# Designing a nanobody against a bacterial YfeK family protein

The target is a bacterial YfeK family protein: MLLATLLLAAPVAHAAPSPQAQREIAQLISSLDGSQCRFQRNGSWHDGSDARSHLQRKYDYLLKKNMVDSAEQFIERAASQSSMSGKPYRIQCPGQPEQTAAAWFGARLQALRHRTP

The binder starts as this nanobody, numbered sequentially rather than by an antibody scheme: QVQLQESGGGLVQPGSSLRLSCAASGFTFSNYFMHWVRQAPGKGPEWVSSISRDGSATNYATSVKGRFSISRDNPSKTLYLQMNSLRPEDSAVYYCAATSDDGFPEMTDYLEYRGQGTQVTVSS

Computed backbone of the complex, before any changes:
């Protein structure tokens, strides 16, 4: 009992996203590529290809630093707000109201996980 | 052509202050995030500080927070670093750098433009 409690703290230092989390994050990043949605960061609107490239760079950095283990952490740490200015990212897709990128990617992740085989 | 020209470095004693300047040309300065990065002999680049396009957000490395202050003047296309309470471990070449896109402040391999640097040496 006591030995198991002490060991739970140590292994987390080498944590990396599971193969499932990697697939989820790749799908989130690619979801804007080729879309008609627009992505706003720091007051400027970007197309889906620019957004994909931007999010990929932030994800690669988090991977290199061992700072991302899950799709939820990717959304929180990379896709929700500017790490430079603190301003929230926003997304607007045709026929839908503008919303925060955090909300958009959160809903996207839930949709990915609720698909039936 | 893009140019970033740093100035204001020198040899000073511990506890001294220095003010670095960086004159920018060849790009729309107000569209870029600006950064200070330093490199000591035999070490990799170390991010020091960053400032947002309009100057409203600033970020600092833990080692300099509370001692260094980054600022910019967009009309004059100039970036500044006020360095107070200098320590020997602050000795390095200081580079001005720019990115047009957002990223993490500590990303030194993402910099689009970098100047030639100005030497800061803090010794007793």

Every structure and every effect on binding described here comes from a computer prediction of the interface, and none has been measured.

1. What does Ser30Lys, in the binder's CDR1, do? Predicted binding is essentially unchanged, and the starting design remains the running best. Neither serine nor the longer lysine makes a lasting contact with the target, so the added charge apparently has nothing to act on.

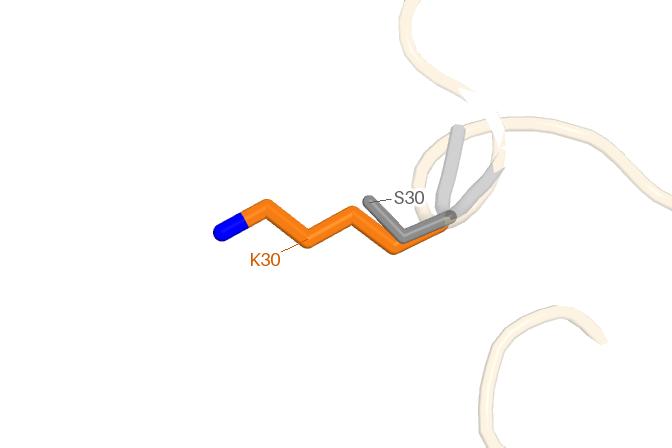
Ser30Lys is shown with the old side chain in gray and the new one in orange, while target residues, blue in close-ups, are too distant to be drawn. Dashes in these pictures mark polar contacts in a single prediction; the text goes by what most predictions agree on, which may be fewer bonds.

2. How does Asp102Tyr in CDR3 fare? The calculation strongly disfavors it, and it is dropped. The aspartate lies against target His54 and Ser82, hydrogen-bonds to Ser82 and Tyr89, and reaches His54 with a backbone hydrogen bond. With tyrosine, the binder cannot be placed reliably. A large, neutral ring probably fits poorly among polar groups that suit a compact carboxylate.

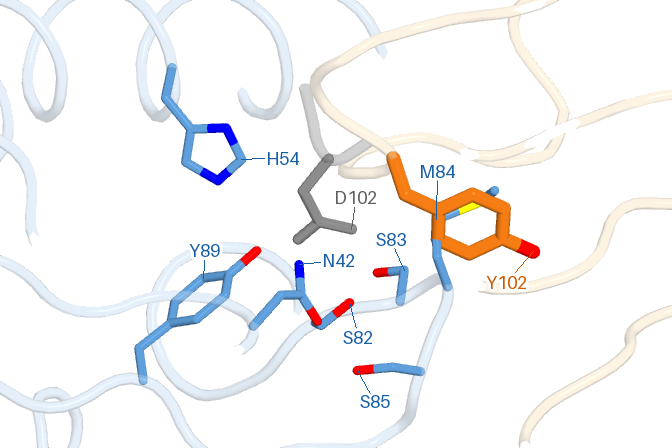
Asp102Tyr is laid onto the earlier design's pose, near target His54, Ser82, Met84 and Tyr89.

3. What comes of Phe33Val + Ser52Gly, in CDR1 and CDR2? The pair comes out far behind in the prediction and is not kept. Binder Phe33 rests against target Asn42 and Met84, while Ser52 only grazes target Ser85. The variant has no dependable binding position. Valine may be too short to stand in for the ring, or glycine may loosen CDR2, but this trial cannot separate the two.

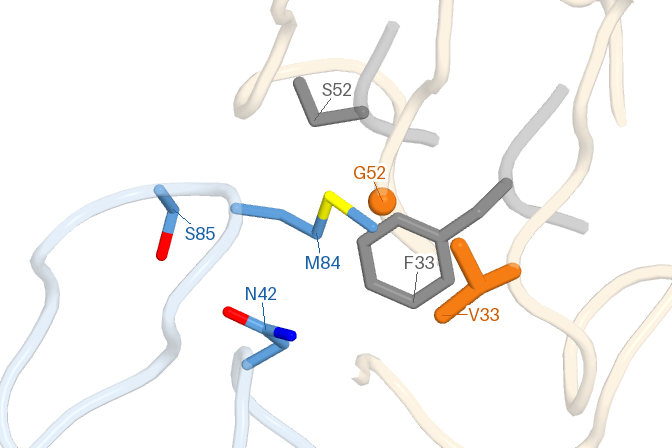
Phe33Val + Ser52Gly is shown with target Asn42, Met84 and Ser85.

4. How does the design respond to Glu106Val in CDR3? Predicted binding is sharply reduced, so glutamate stays. It merely brushes target Tyr61, yet with valine in its place the modelled complex becomes uncertain. The contacts do not explain so large an effect, though a branched, hydrophobic side chain could alter the shape of the loop.

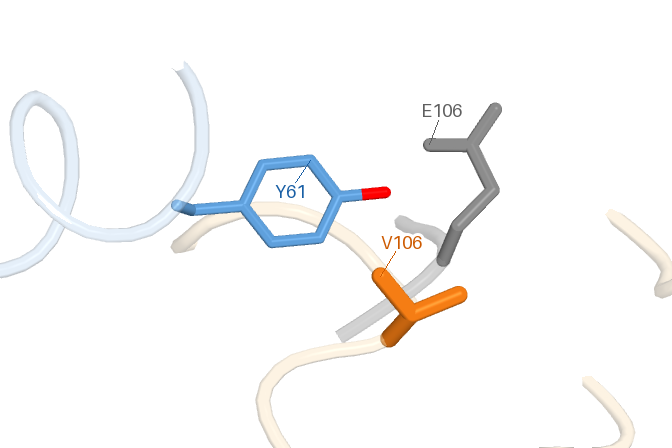
Glu106Val is shown beside target Tyr61.

5. What about Ser50Val + Asp102Arg, in CDR2 and CDR3? Together they are predicted to impair binding severely, and both are discarded. Binder Ser50 has only a glancing contact with target Met84, whereas Asp102 hydrogen-bonds to target His54, Ser82 and Tyr89. No trustworthy arrangement emerges for the variant. Putting a long, positive side chain into an already basic site is the likelier cause, although the valine may contribute.

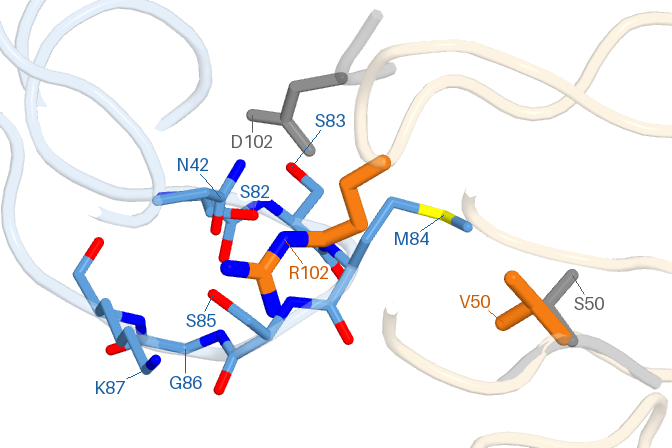
Ser50Val + Asp102Arg is laid onto the earlier design's pose, with target Asn42 and the stretch from Ser82 to Lys87.

6. Where does Ser52Asp in CDR2 lead? Predicted affinity increases, and this design becomes the running best. Like the serine, the aspartate skims target Ser85, but it also comes near target Lys87. Binder Arg53 now rests on target Asn42 and lies close to that same lysine, and binder Asp102 settles against target Tyr89. The new negative charge plausibly helps by offsetting the neighboring positive charges, even without a salt bridge.

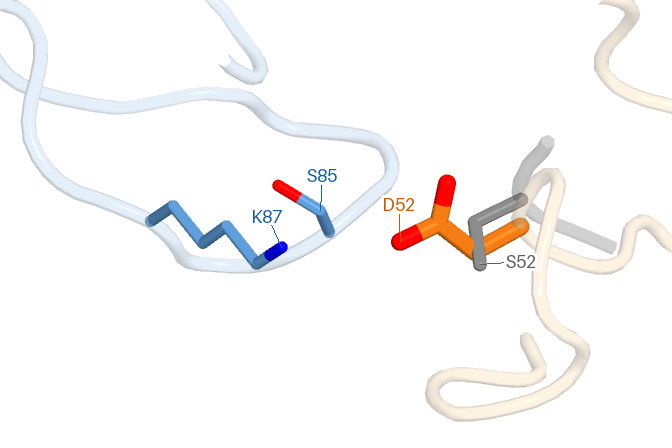
Ser52Asp is shown with target Ser85 and Lys87.

7. What is the effect of Asp101Trp in CDR3? It is disfavored by the calculation and set aside. The aspartate forms salt bridges with target Arg41 and Arg57, although it also sits near the negative charge of target Asp50. Tryptophan leaves the binder's placement in doubt. A neutral ring cannot form those bridges, and their loss probably outweighs any relief from repulsion.

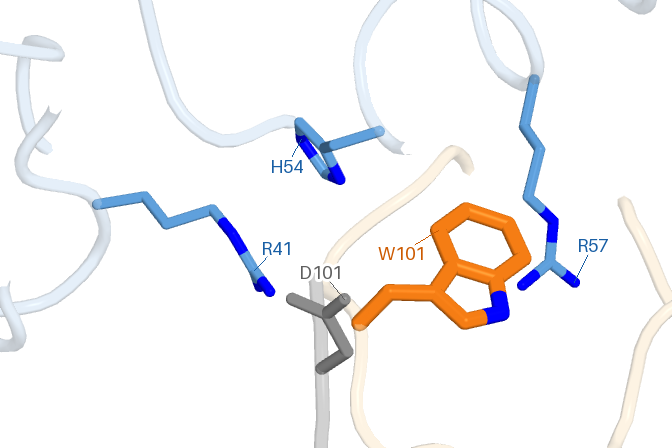
Asp101Trp is shown with target Arg41, His54 and Arg57.

8. What happens with Gly103Leu, further along CDR3? It comes out far ahead in the prediction and joins Asp52 in the running best. Glycine makes only faint contact with target Ser83 and Met84, whereas leucine lies against His54 and Arg57 on a target helix. Binder Asp101 gains a hydrogen bond to that histidine and is no longer close to target Asp50. Binder Asp102 moves its packing from target His54 to Arg41, and binder Ser50 closes on target Met84. Leucine seems to fill unused space, and both a histidine ring and an arginine's carbon chain offer surfaces that a hydrophobic group can cover.

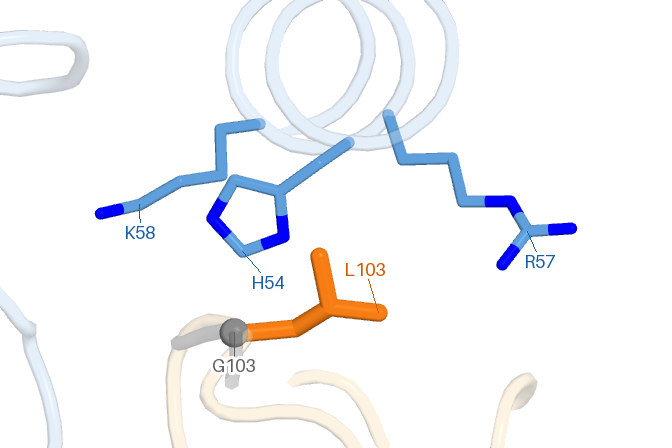
Gly103Leu is shown with target His54, Arg57 and Lys58.

9. How does Pro105Leu, in the same loop, turn out? Predicted affinity decreases, so proline is retained. Both side chains sit against target Ser83 and Met84, but the surroundings differ. Binder Asp102 gives up the salt bridge it has by now formed with target Arg41, gaining backbone hydrogen bonds to target His54 and Tyr89. Target Met84 loses binder His35 and picks up Asp52. Proline's rigid ring may hold CDR3 in a shape that serves its neighbors better.

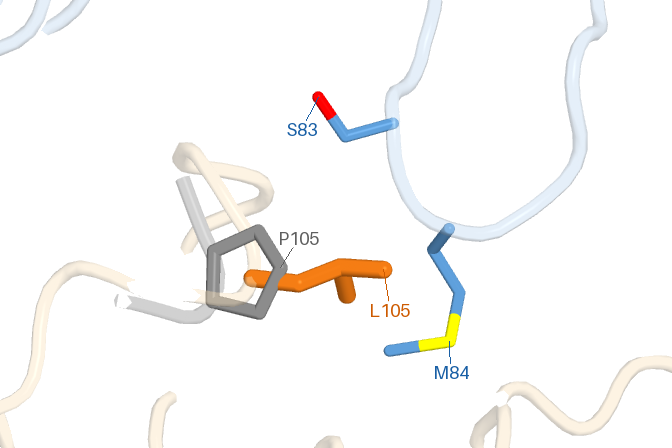
Pro105Leu is shown beside target Ser83 and Met84.

10. What does the calculation make of Asp52Asn in CDR2? Predicted binding is greatly reduced, and aspartate stays. Either residue just grazes target Ser85, and the only other difference is that binder Phe33 gains contact with target Asn42, so the contacts do not account for the loss. Aspartate has now outperformed both serine and the similarly sized asparagine, which suggests that its charge matters, perhaps acting at a distance.

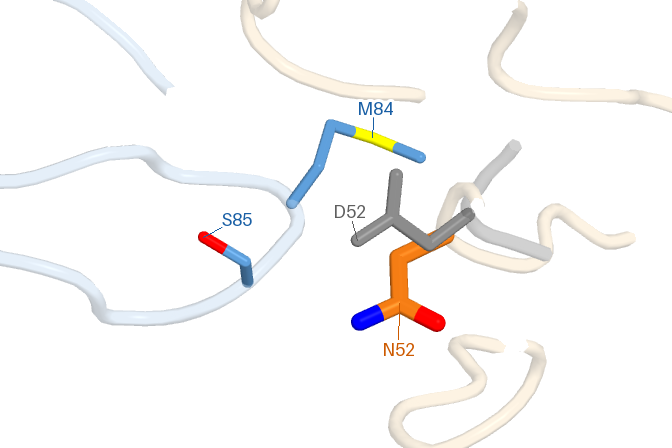
Asp52Asn is shown with target Met84 and Ser85.

11. What follows from Asp102Thr in CDR3? The variant falls far behind in the prediction and is rejected. In the running best, the aspartate nestles against target Arg41, Met84 and Tyr89, forms a salt bridge with Arg41, and hydrogen-bonds to Asn42, Ser82 and Tyr89. Threonine keeps only the Met84 contact. The binder shifts, its Leu103 reaching target Lys58 while its Phe33, His35 and Pro105 come away from Met84. Being small and polar is apparently not enough to replace the carboxylate.

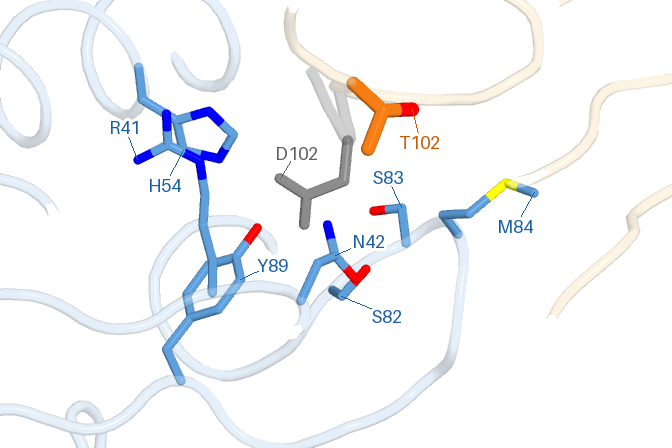
Asp102Thr is shown among target residues including Arg41, Asn42, Ser82, Met84 and Tyr89.

12. And Asp102Leu? It is predicted to impair binding heavily, leaving the running best as it is. Leucine branches much as aspartate does, but its side chain can neither pair with target Arg41 nor hydrogen-bond to Asn42, Ser82 or Tyr89, and the modelled binder finds no reliable seat. Taken with the other replacements here, this points to a need for negative charge and hydrogen-bond acceptors on a short side chain.

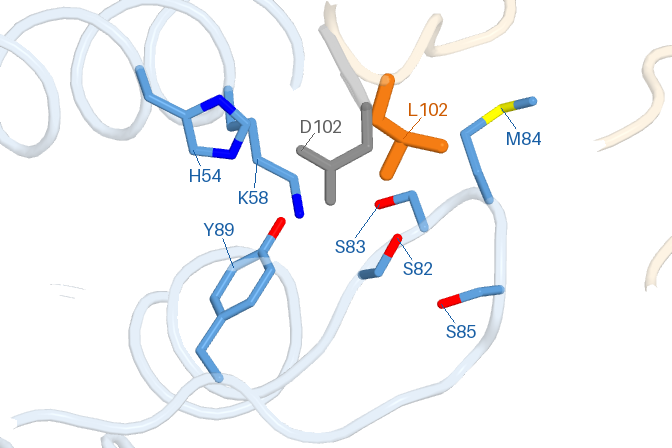
Asp102Leu is laid onto the earlier design's pose, near target His54, Ser82, Met84 and Tyr89.

13. How does Arg53Pro in CDR2 compare? The calculation disfavors it, so arginine remains. The arginine lies along target Asn42 and hydrogen-bonds to its backbone, while proline makes no consistent contact. Binder Phe33 gains contact with Asn42, but target Met84 loses both its packing with binder Ser50 and the hydrogen bond from binder Asn59 to its backbone. Proline probably disturbs the rest of CDR2 as well as removing a hydrogen-bond donor.

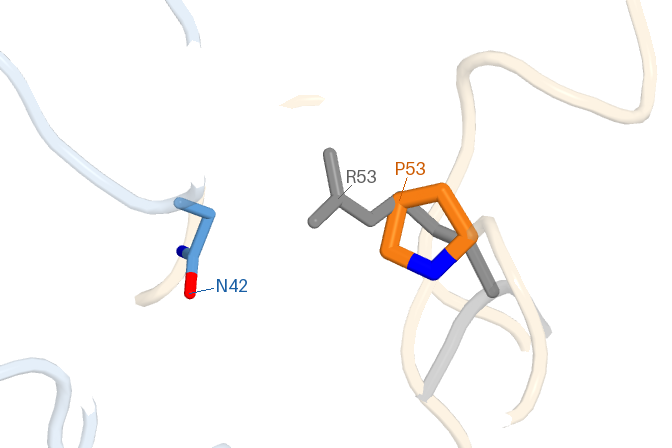
Arg53Pro is shown beside target Asn42.

14. What results from Phe33Tyr + Thr99Ile, in CDR1 and CDR3? Predicted binding is improved, and both changes enter the running best. Tyrosine keeps the ring against target Met84 and adds a hydrogen bond to target Asn42. At binder position 99, neither residue steadily touches the target. Meanwhile binder His35 leaves Met84, and binder Asp102 loses its hydrogen bonds to target Asn42 and Tyr89. The tyrosine hydroxyl is the visible explanation, but isoleucine could be supporting the loop from within, and neither change is tried alone.

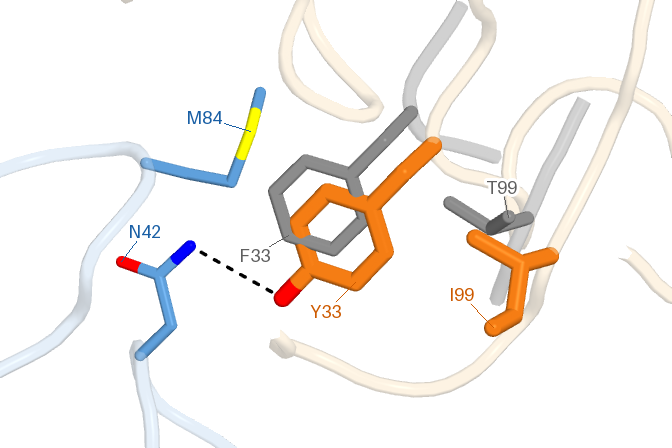
Phe33Tyr + Thr99Ile is shown with target Asn42 and Met84.

15. What does Tyr110Thr in CDR3 bring? It comes out about level in the prediction and is not adopted. The tyrosine leans on target Arg57, whereas threonine has no persistent contact. That packing appears dispensable, perhaps because binder Asp101, Leu103 and Met107 also engage the arginine.

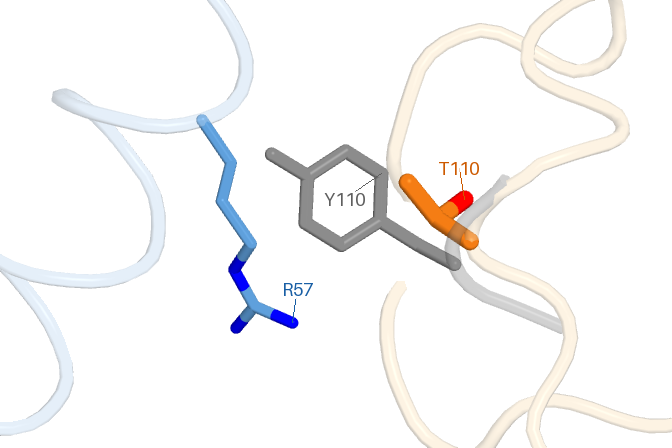
Tyr110Thr is shown beside target Arg57.

The best design overall carries Phe33Tyr + Ser52Asp + Thr99Ile + Gly103Leu. It comes out far ahead of the start in the prediction, with a confidently modelled interface, and its sequence is: QVQLQESGGGLVQPGSSLRLSCAASGFTFSNYYMHWVRQAPGKGPEWVSSIDRDGSATNYATSVKGRFSISRDNPSKTLYLQMNSLRPEDSAVYYCAAISDDLFPEMTDYLEYRGQGTQVTVSS

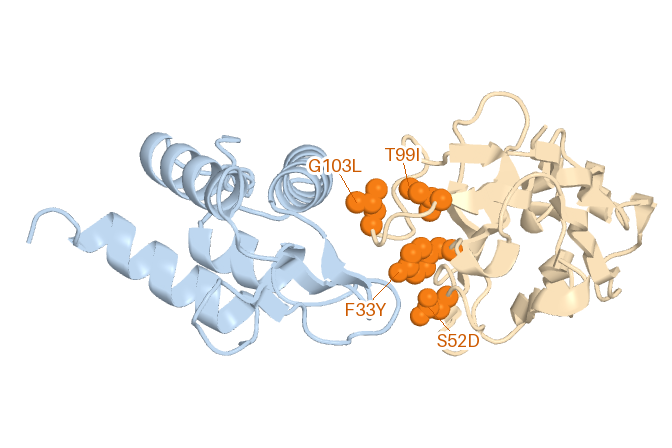
The whole final complex is shown with the target in pale blue, the binder in pale orange and the side chains that differ from the start as orange spheres.

What, then, does this target want from a binder? The predictions favor a CDR3 that meets a basic surface with short acidic side chains. In the final model, binder Asp101 bridges target Arg41 and Arg57, and binder Asp102 hydrogen-bonds to target Ser82. Beside them, hydrophobic bulk is favored, with binder Leu103 against target Arg57. Binder Phe104 covers target Lys58, Tyr61, Leu62 and Ser83, binder Met107 lies on target Arg57 and Tyr61, and binder Asp109 pairs with target Lys64, though no trial tests these positions.

Around the target's loops at Asn42 and Met84, the predictions favor an aromatic residue at binder position 33, best seen as tyrosine together with Ile99, along with a negative charge at 52 and a hydrogen-bonding arginine at 53. They disfavor giving up the aspartates at 52, 101 or 102, putting proline at 53, and replacing Pro105 with leucine or Glu106 with valine. Binder positions 30 and 110 tolerate the changes tried, but Asp52 and Glu106 show that a residue with very little target contact can still matter greatly to predicted binding.